# Binding a helix and a strand edge on acylphosphatase

This site on a Bacteroidota acylphosphatase poses a mixed chemical problem. A helix presents acidic and hydrophobic side chains together, while the neighboring β-strand exposes backbone groups that need hydrogen-bond partners. Our binder is a nanobody, numbered sequentially along its chain.

Target: MKAVKISVRGKVQGVFFRASAKHQAKSLSLVGWCRNEADGSVLINIEGKEQDVNDFIDWCSLGPELSKVEEVMVELIPVTQGFEDFEIRR

Starting binder: QVQLVESGGGLVQPGGSLRLSCAASGFTISDYGIGWYRQAPGKQRELVARFFNERLIHYADSVKGRFTISGDNAKNTVYLQMNSLKPEDTAVYYCNARKRFTSGVARIIDYWGQGTQVTVSS

The predicted pose of the binder on its target:
């Protein structure tokens, strides 16, 4: 099990990044949340099997078609097992 | 030195097939996400497919079911098998590489090949 907090920067808001992240997380059996930040970034908290978390991080470097990802920051965090699904937060 | 060399382009009739190759040197493809982009005249470059590994492959909606991306680590090469080609697939196809990472901070740096022309004529 692995948990990370991910900050994605670039042209990442208003391009369906959060919806795409939810779809990607569900396909990889990951749980957590994502939200838009006031500084223009997308913040993502996910946890699951280590390989699936690493695959999700790879996806973040690409993002959805309309996005332009310029920088990704990944911080390892403690696994909580406090989530049952992946949700978009405001 | 990261280098990408595309090959396999050409002229093909609608419904035909081509296989593009992207040979990498100066790095190991398993350390990178390798993708194919295309640019038609007068249009912006668009993602066609990206291969991170056998579990994580993405395709543009316009090519799903027709194109298949795959990697050969022994040859350090990524392939794009293009089937059921349409005139709308006519473009210069570019190979792209982005380094993979699992923690810390990474700026996204794209490495590009020179491109290979694919022409689908009726």
């Amino acid at each position: 099990m692995k948990a990370v907090k991910i900050s994605v920067r670039g042209k990442v808001q208003g391009v369906f990044f959060r919806a795409s992240a939810k779809h990607q997380a569900k396909s990889l059996s990951l749980v957590g949340w994502c939200r838009n930040e006031a500084d223009g970034s997308v913040l993502i908290n996910i946890e699951g099997k280590e390989q699936d978390v690493n695959d999700f991080i790879d996806w973040c470097s690409l993002g959805p078609e309309l996005s332009k990802v310029e920088e990704v920051m990944v911080e390892l965090i403690p696994v909580t097992q406090g989530f049952e699904d992946f949700e978009i937060r405001r | 030195q990261v280098q990408l060399v595309e090959s396999g382009g050409g002229l093909v009739q609608p419904g035909g097939s081509l296989r593009l190759s992207c040979a990498a040197s100066g790095f190991t493809i398993s350390d990178y996400g390798i993708g194919w982009y295309r640019q038609a005249p007068g249009k912006q470059r668009e993602l066609v497919a990206r291969f991170f590994n056998e579990r994580l492959i993405h395709y543009a909606d316009s090519v799903k079911g027709r194109f298949t991306i795959s990697g050969d680590n022994a040859k350090n090469t990524v392939y794009l098998q293009m089937n059921s080609l349409k005139p709308e697939d006519t473009a210069v196809y570019y190979c792209n590489a982005r380094k993979r990472f699992t923690s810390g901070v990474a700026r996204i740096i794209d490495y590009w090949g020179q491109g290979t022309q694919v022409t689908v004529s009726s």

Initially, the binder's CDR2 loop meets the helix around target Asp55, Asp58 and Leu62, while CDR3 reaches across to pair with the strand from target Glu70 to Val74. All structures and outcomes here are computed, not measured.

## 1. L56Y and I108W

Carrying L56Y and I108W, the binder is predicted to attach less firmly. Binder Leu56 lies against target Asp55, and binder Ile108 against target Ser61, Val69 and Glu70. Aromatic rings may crowd these positions, but the variant has no reliable pose to confirm it.

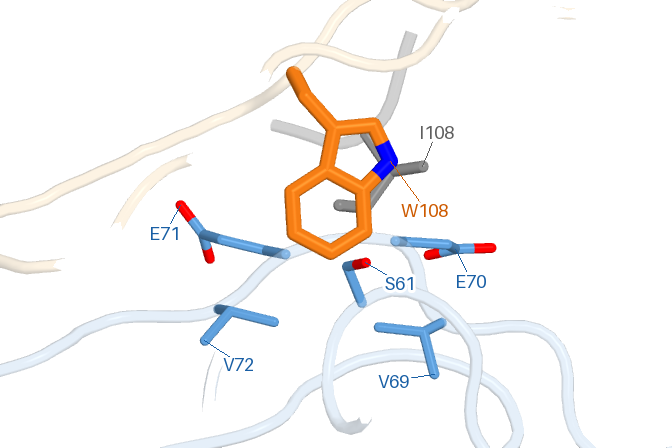
I108W beside target Ser61, Val69 and Glu70, with the old side chain gray, the new orange and target residues blue. In every panel, a dashed line is a polar contact in that particular model; the description keeps to bonds found in a majority of the models.

## 2. F52H, H58I and G104L

With F52H, H58I and G104L, predicted engagement is reduced. Originally, binder Phe52 covers target Asp58 and Leu62, binder Gly104 bonds backbone to backbone with target Val74, and binder His58 has no steady partner. The variant's placement is uncertain; a more polar ring or a less flexible loop could be responsible.

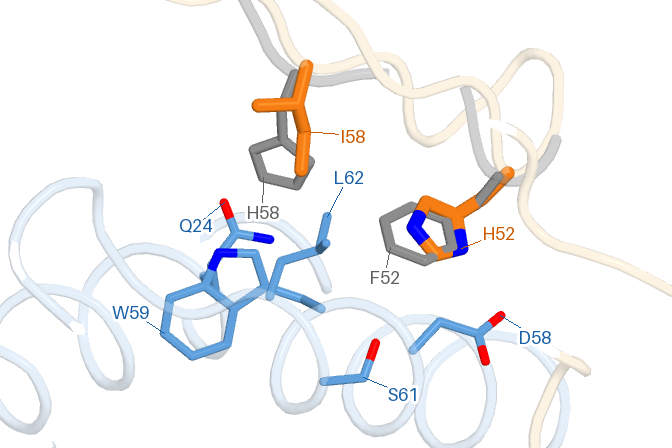
F52H and H58I with target Asp58, Trp59 and Leu62.

## 3. R50G, R100S and F101L

Here R50G, R100S and F101L give a looser predicted binder, with no dependable pose. They remove the arginine resting on target Leu62, the arginine salt-bridged to target Asp58, and the ring against target Ile57, Val72 and Val74. We cannot separate these losses.

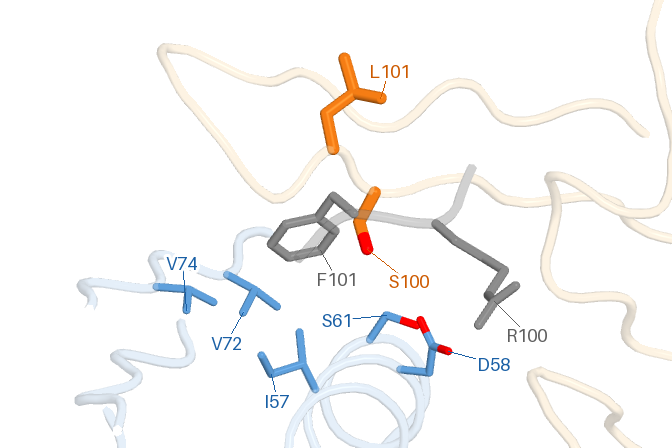
F101L and R100S laid onto the earlier design's pose, with target Ile57, Asp58 and Val72.

## 4. F101Y and I108L

The pair F101Y and I108L is roughly neutral for predicted binding, so the starting design stays. Binder Leu108 keeps isoleucine's packing and backbone bond to target Glu70, as suits a similar aliphatic residue. Binder Tyr101 only grazes target Ile57, and the contacts do not explain why that costs so little.

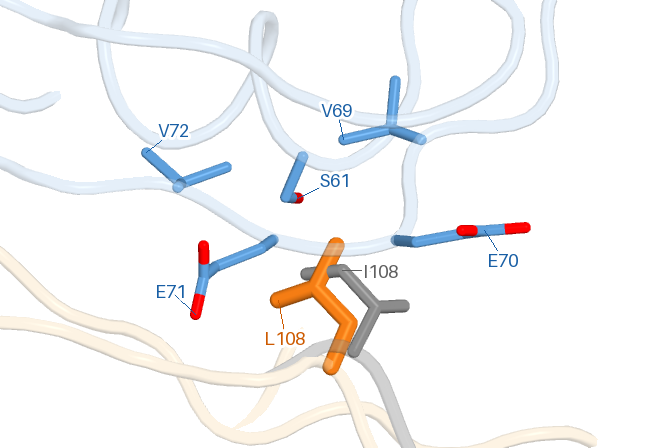
I108L with target Ser61, Val69 and Glu70.

## 5. T102S and V105I

Carrying T102S and V105I, the binder is essentially unchanged in predicted binding, and neither is kept. Binder Ile105 sits against target Glu71 and Met73, just as valine does. Binder Ser102, a methyl smaller than threonine, trades packing against target Asn54 for glancing contacts.

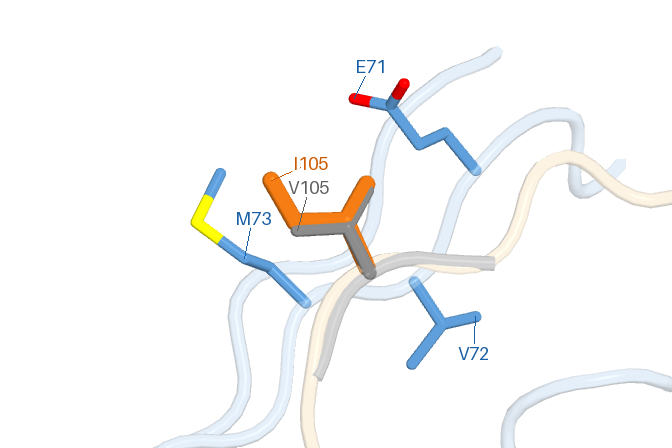
V105I with target Glu71, Val72 and Met73.

## 6. R50G and N53R

Introduce R50G and N53R, and predicted binding declines. Glycine has no side chain to reach target Leu62. Arginine complements target Asp55 in charge but may be too long to reproduce binder Asn53's hydrogen bond to it; the new contacts are unresolved.

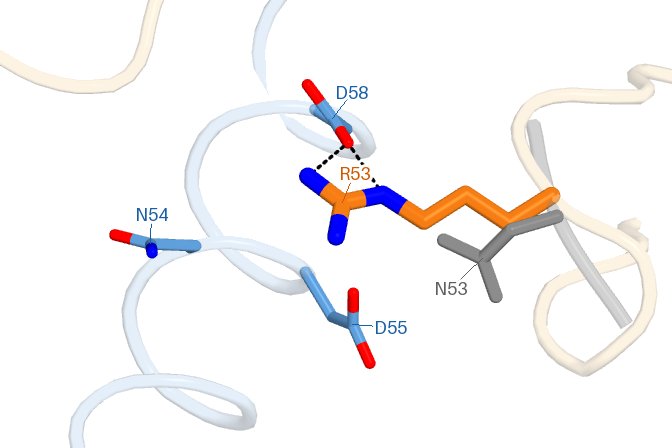
N53R with target Asn54, Asp55 and Asp58.

## 7. R50S and F101R

With R50S and F101R, the binder is expected to hold less firmly. Serine shortens the side chain facing target Leu62, and binder Arg101 would bring charge among target Ile57, Val72 and Val74. Burying that charge is plausibly costly, though no trustworthy pose emerges.

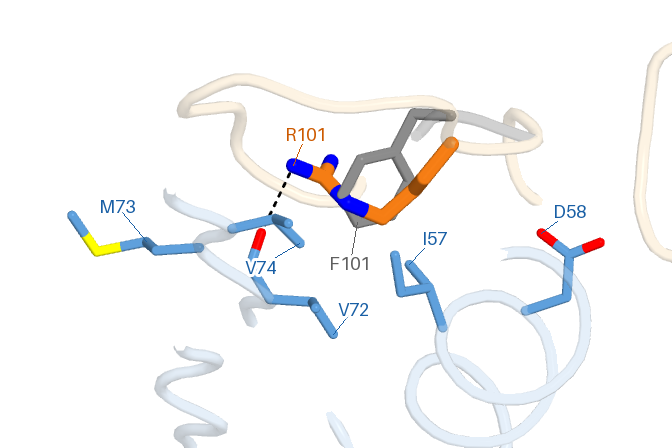
F101R with target Ile57, Val72 and Val74.

## 8. G33I and A106V

The effect of G33I and A106V is improved predicted engagement, making this the best design so far. In CDR1, binder Ile33 reaches target Asp58 where glycine has no steady contact, perhaps filling a gap. Binder Val106 retains the backbone bond to target Val72. Binder Phe101 also gains packing against target Ser61, and binder Ile108 against target Val72. Either replacement, or both, could account for the gain.

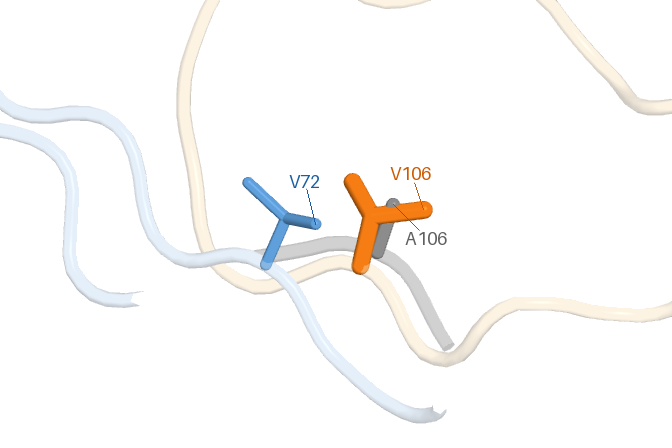
A106V with target Val72.

## 9. R98H and K99P

Together, R98H and K99P are a predicted loss for binding. Binder Arg98 hydrogen-bonds to the backbone of target Ser61, whereas the shorter histidine leans on target Leu62. Binder Pro99, replacing an unengaged lysine, just brushes target Ser61 and may constrain the loop.

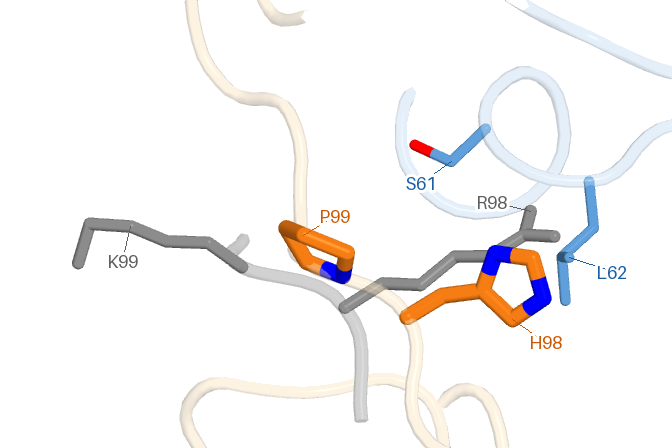
R98H and K99P with target Ser61 and Leu62.

## 10. F101Y and S103G

Carrying F101Y and S103G, the binder is impaired in predicted binding. Binder Tyr101 gains a backbone hydrogen bond with target Asp58 but loses target Ser61 and Val72. Binder Ile108 also leaves target Val72, and binder Gly103 gives up serine's faint contact with target Val74. Thinner packing may outweigh the new bond.

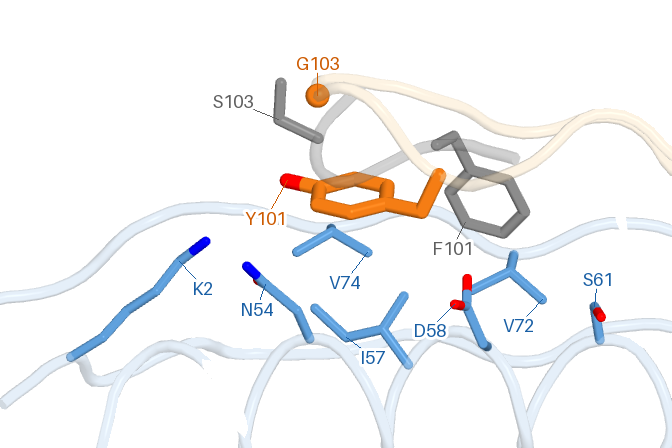
F101Y and S103G with target Ile57, Asp58, Val72 and Val74.

## 11. I33F, F101L and S103G

Introduce I33F, F101L and S103G, and predicted binding falls sharply, leaving no credible pose. Binder Phe33 may be too bulky beside target Asp58, while binder Leu101 may underfill the hydrophobic patch around target Ile57. Glycine could further loosen the loop.

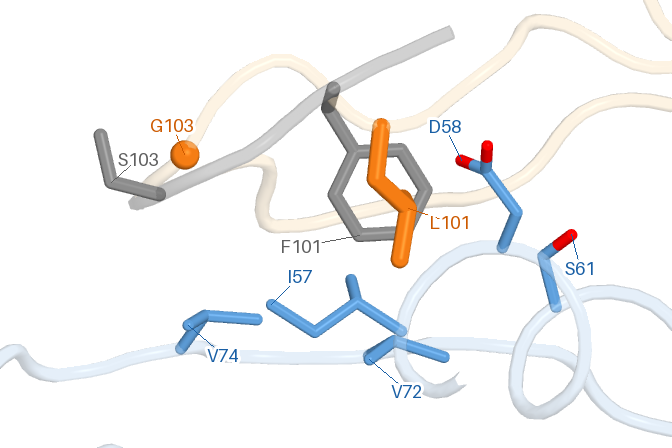
F101L and S103G with target Ile57, Val72 and Val74.

## 12. N53Y and R55L

With N53Y and R55L, the binder is predicted to attach far less firmly. Target Asp55 ordinarily accepts a hydrogen bond from binder Asn53 and forms a salt bridge with binder Arg55. The variant cannot be placed reliably, but it probably leaves that carboxylate poorly compensated.

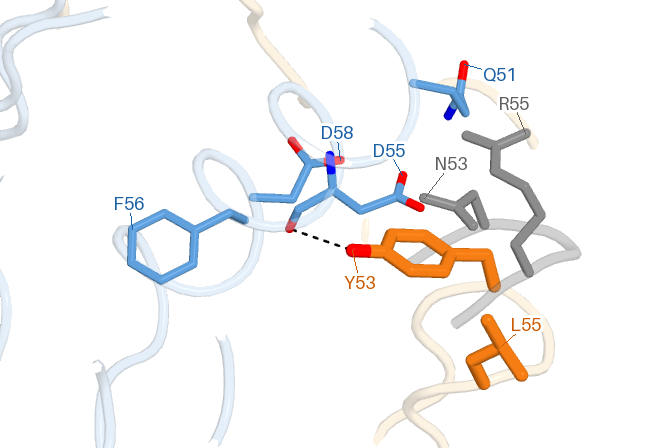
N53Y and R55L with target Gln51 and Asp55.

## 13. R50E, F52Y and L56R

With R50E, F52Y and L56R, predicted engagement improves, and all three join the best design so far. Where leucine only skims the surface, binder Arg56 packs against target Asp55 and hydrogen-bonds to its backbone and to target Gln24. Binder Tyr52 keeps a ring on target Asp58 and Leu62 but loses target Trp59. Binder Glu50 scarcely reaches target Leu62, and binder Arg98 loses its bond to target Ser61. The new arginine's bonds plausibly outweigh these losses, although no variant isolates them.

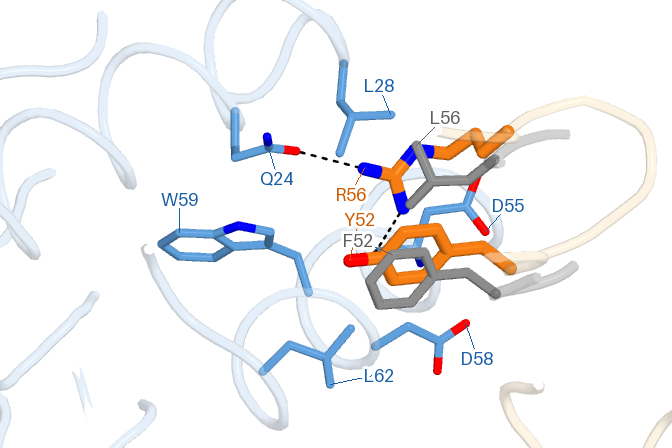
F52Y and L56R with target Gln24, Asp55, Asp58 and Leu62.

## 14. N53D, T102S and R107S

Here N53D, T102S and R107S give a much looser predicted binder, of uncertain pose. Binder Asp53 would face target Asp55 with like charge instead of a hydrogen-bond donor, suggesting repulsion. Losing binder Arg107 also removes positive charge near target Glu70 and Glu71. T102S, tolerated in variant 5, seems a less likely cause.

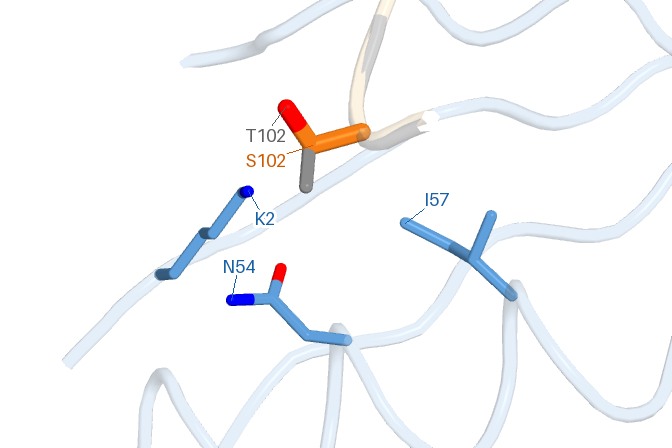
T102S with target Lys2, Asn54 and Ile57.

## 15. R100N, T102S and S103W

The combination R100N, T102S and S103W is a large predicted loss for binding. Neutral asparagine cannot preserve binder Arg100's salt bridge to target Asp58, and tryptophan may crowd the turn where binder Ser103 grazes target Val74. Without a settled pose, both explanations are tentative.

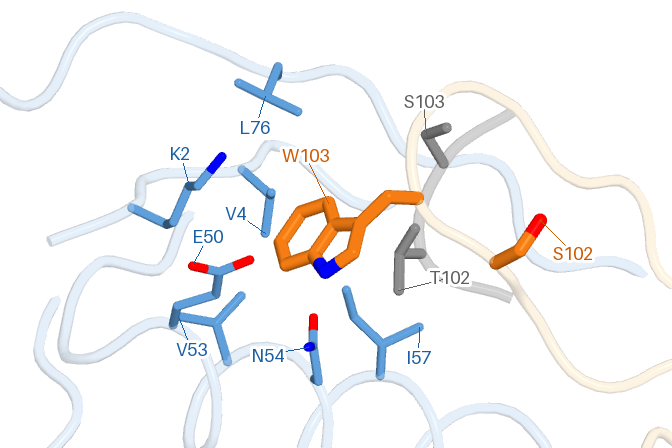
S103W and T102S with target Lys2, Asn54, Ile57 and Leu76.

## 16. Y52R, T102S and I108V

Carrying Y52R, T102S and I108V, the binder is severely impaired in predicted binding. Binder Arg52 leaves target Asp58 and Leu62 for target Gln24 and Trp59, while binder Arg56 exchanges its hydrogen bonds for salt bridges to target Asp52 and Asp55. Binder Ser102, Val108 and Phe101 lose packing against target Asn54, Val72 and Ser61, respectively. The added salt bridges apparently cannot repay these losses.

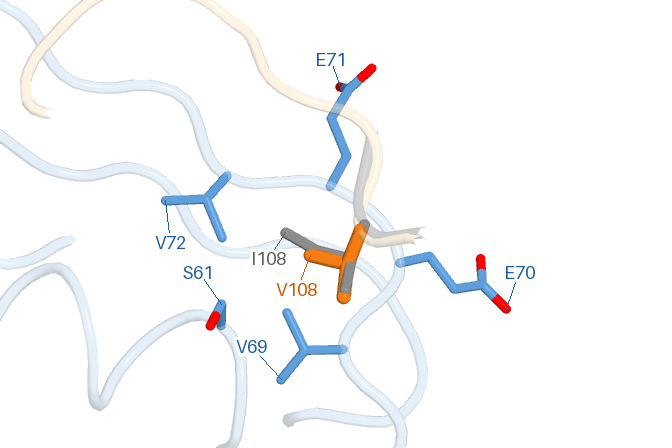
I108V with target Ser61, Val69, Glu70 and Val72.

## What this target wants

The overall best is variant 13, carrying G33I, R50E, F52Y, L56R and A106V. It is predicted to bind far better than the start, with moderate confidence in the modelled interface.

Final binder: QVQLVESGGGLVQPGGSLRLSCAASGFTISDYIIGWYRQAPGKQRELVAEFYNERRIHYADSVKGRFTISGDNAKNTVYLQMNSLKPEDTAVYYCNARKRFTSGVVRIIDYWGQGTQVTVSS

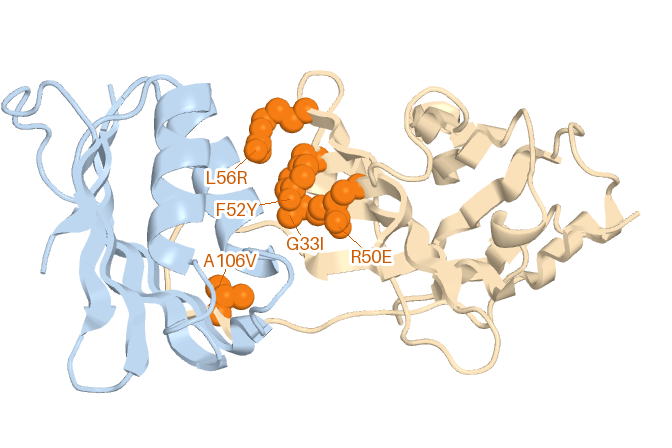
The final complex, with the target pale blue, the binder pale orange and side chains that differ from the start as orange spheres.

Along the helix, the predictions favor hydrogen-bond donors and positive charge: binder Asn53, Arg55 and Arg56 around target Asp55, and binder Arg100 at target Asp58. Packing accompanies them, from an aliphatic side chain at binder position 33 and an aromatic ring at 52.

Along the strand, they favor backbone pairing through binder positions 104, 106 and 108, with medium-sized aliphatic side chains at 105 and 108, and phenylalanine at 101 against target Ile57, Val72 and Val74.

They disfavor stripping the target's aspartates of partners, swapping the binder's interface rings for arginine, and placing large aromatics at binder positions 33, 103 or 108. Because every variant combines replacements, each preference for a single position remains an inference.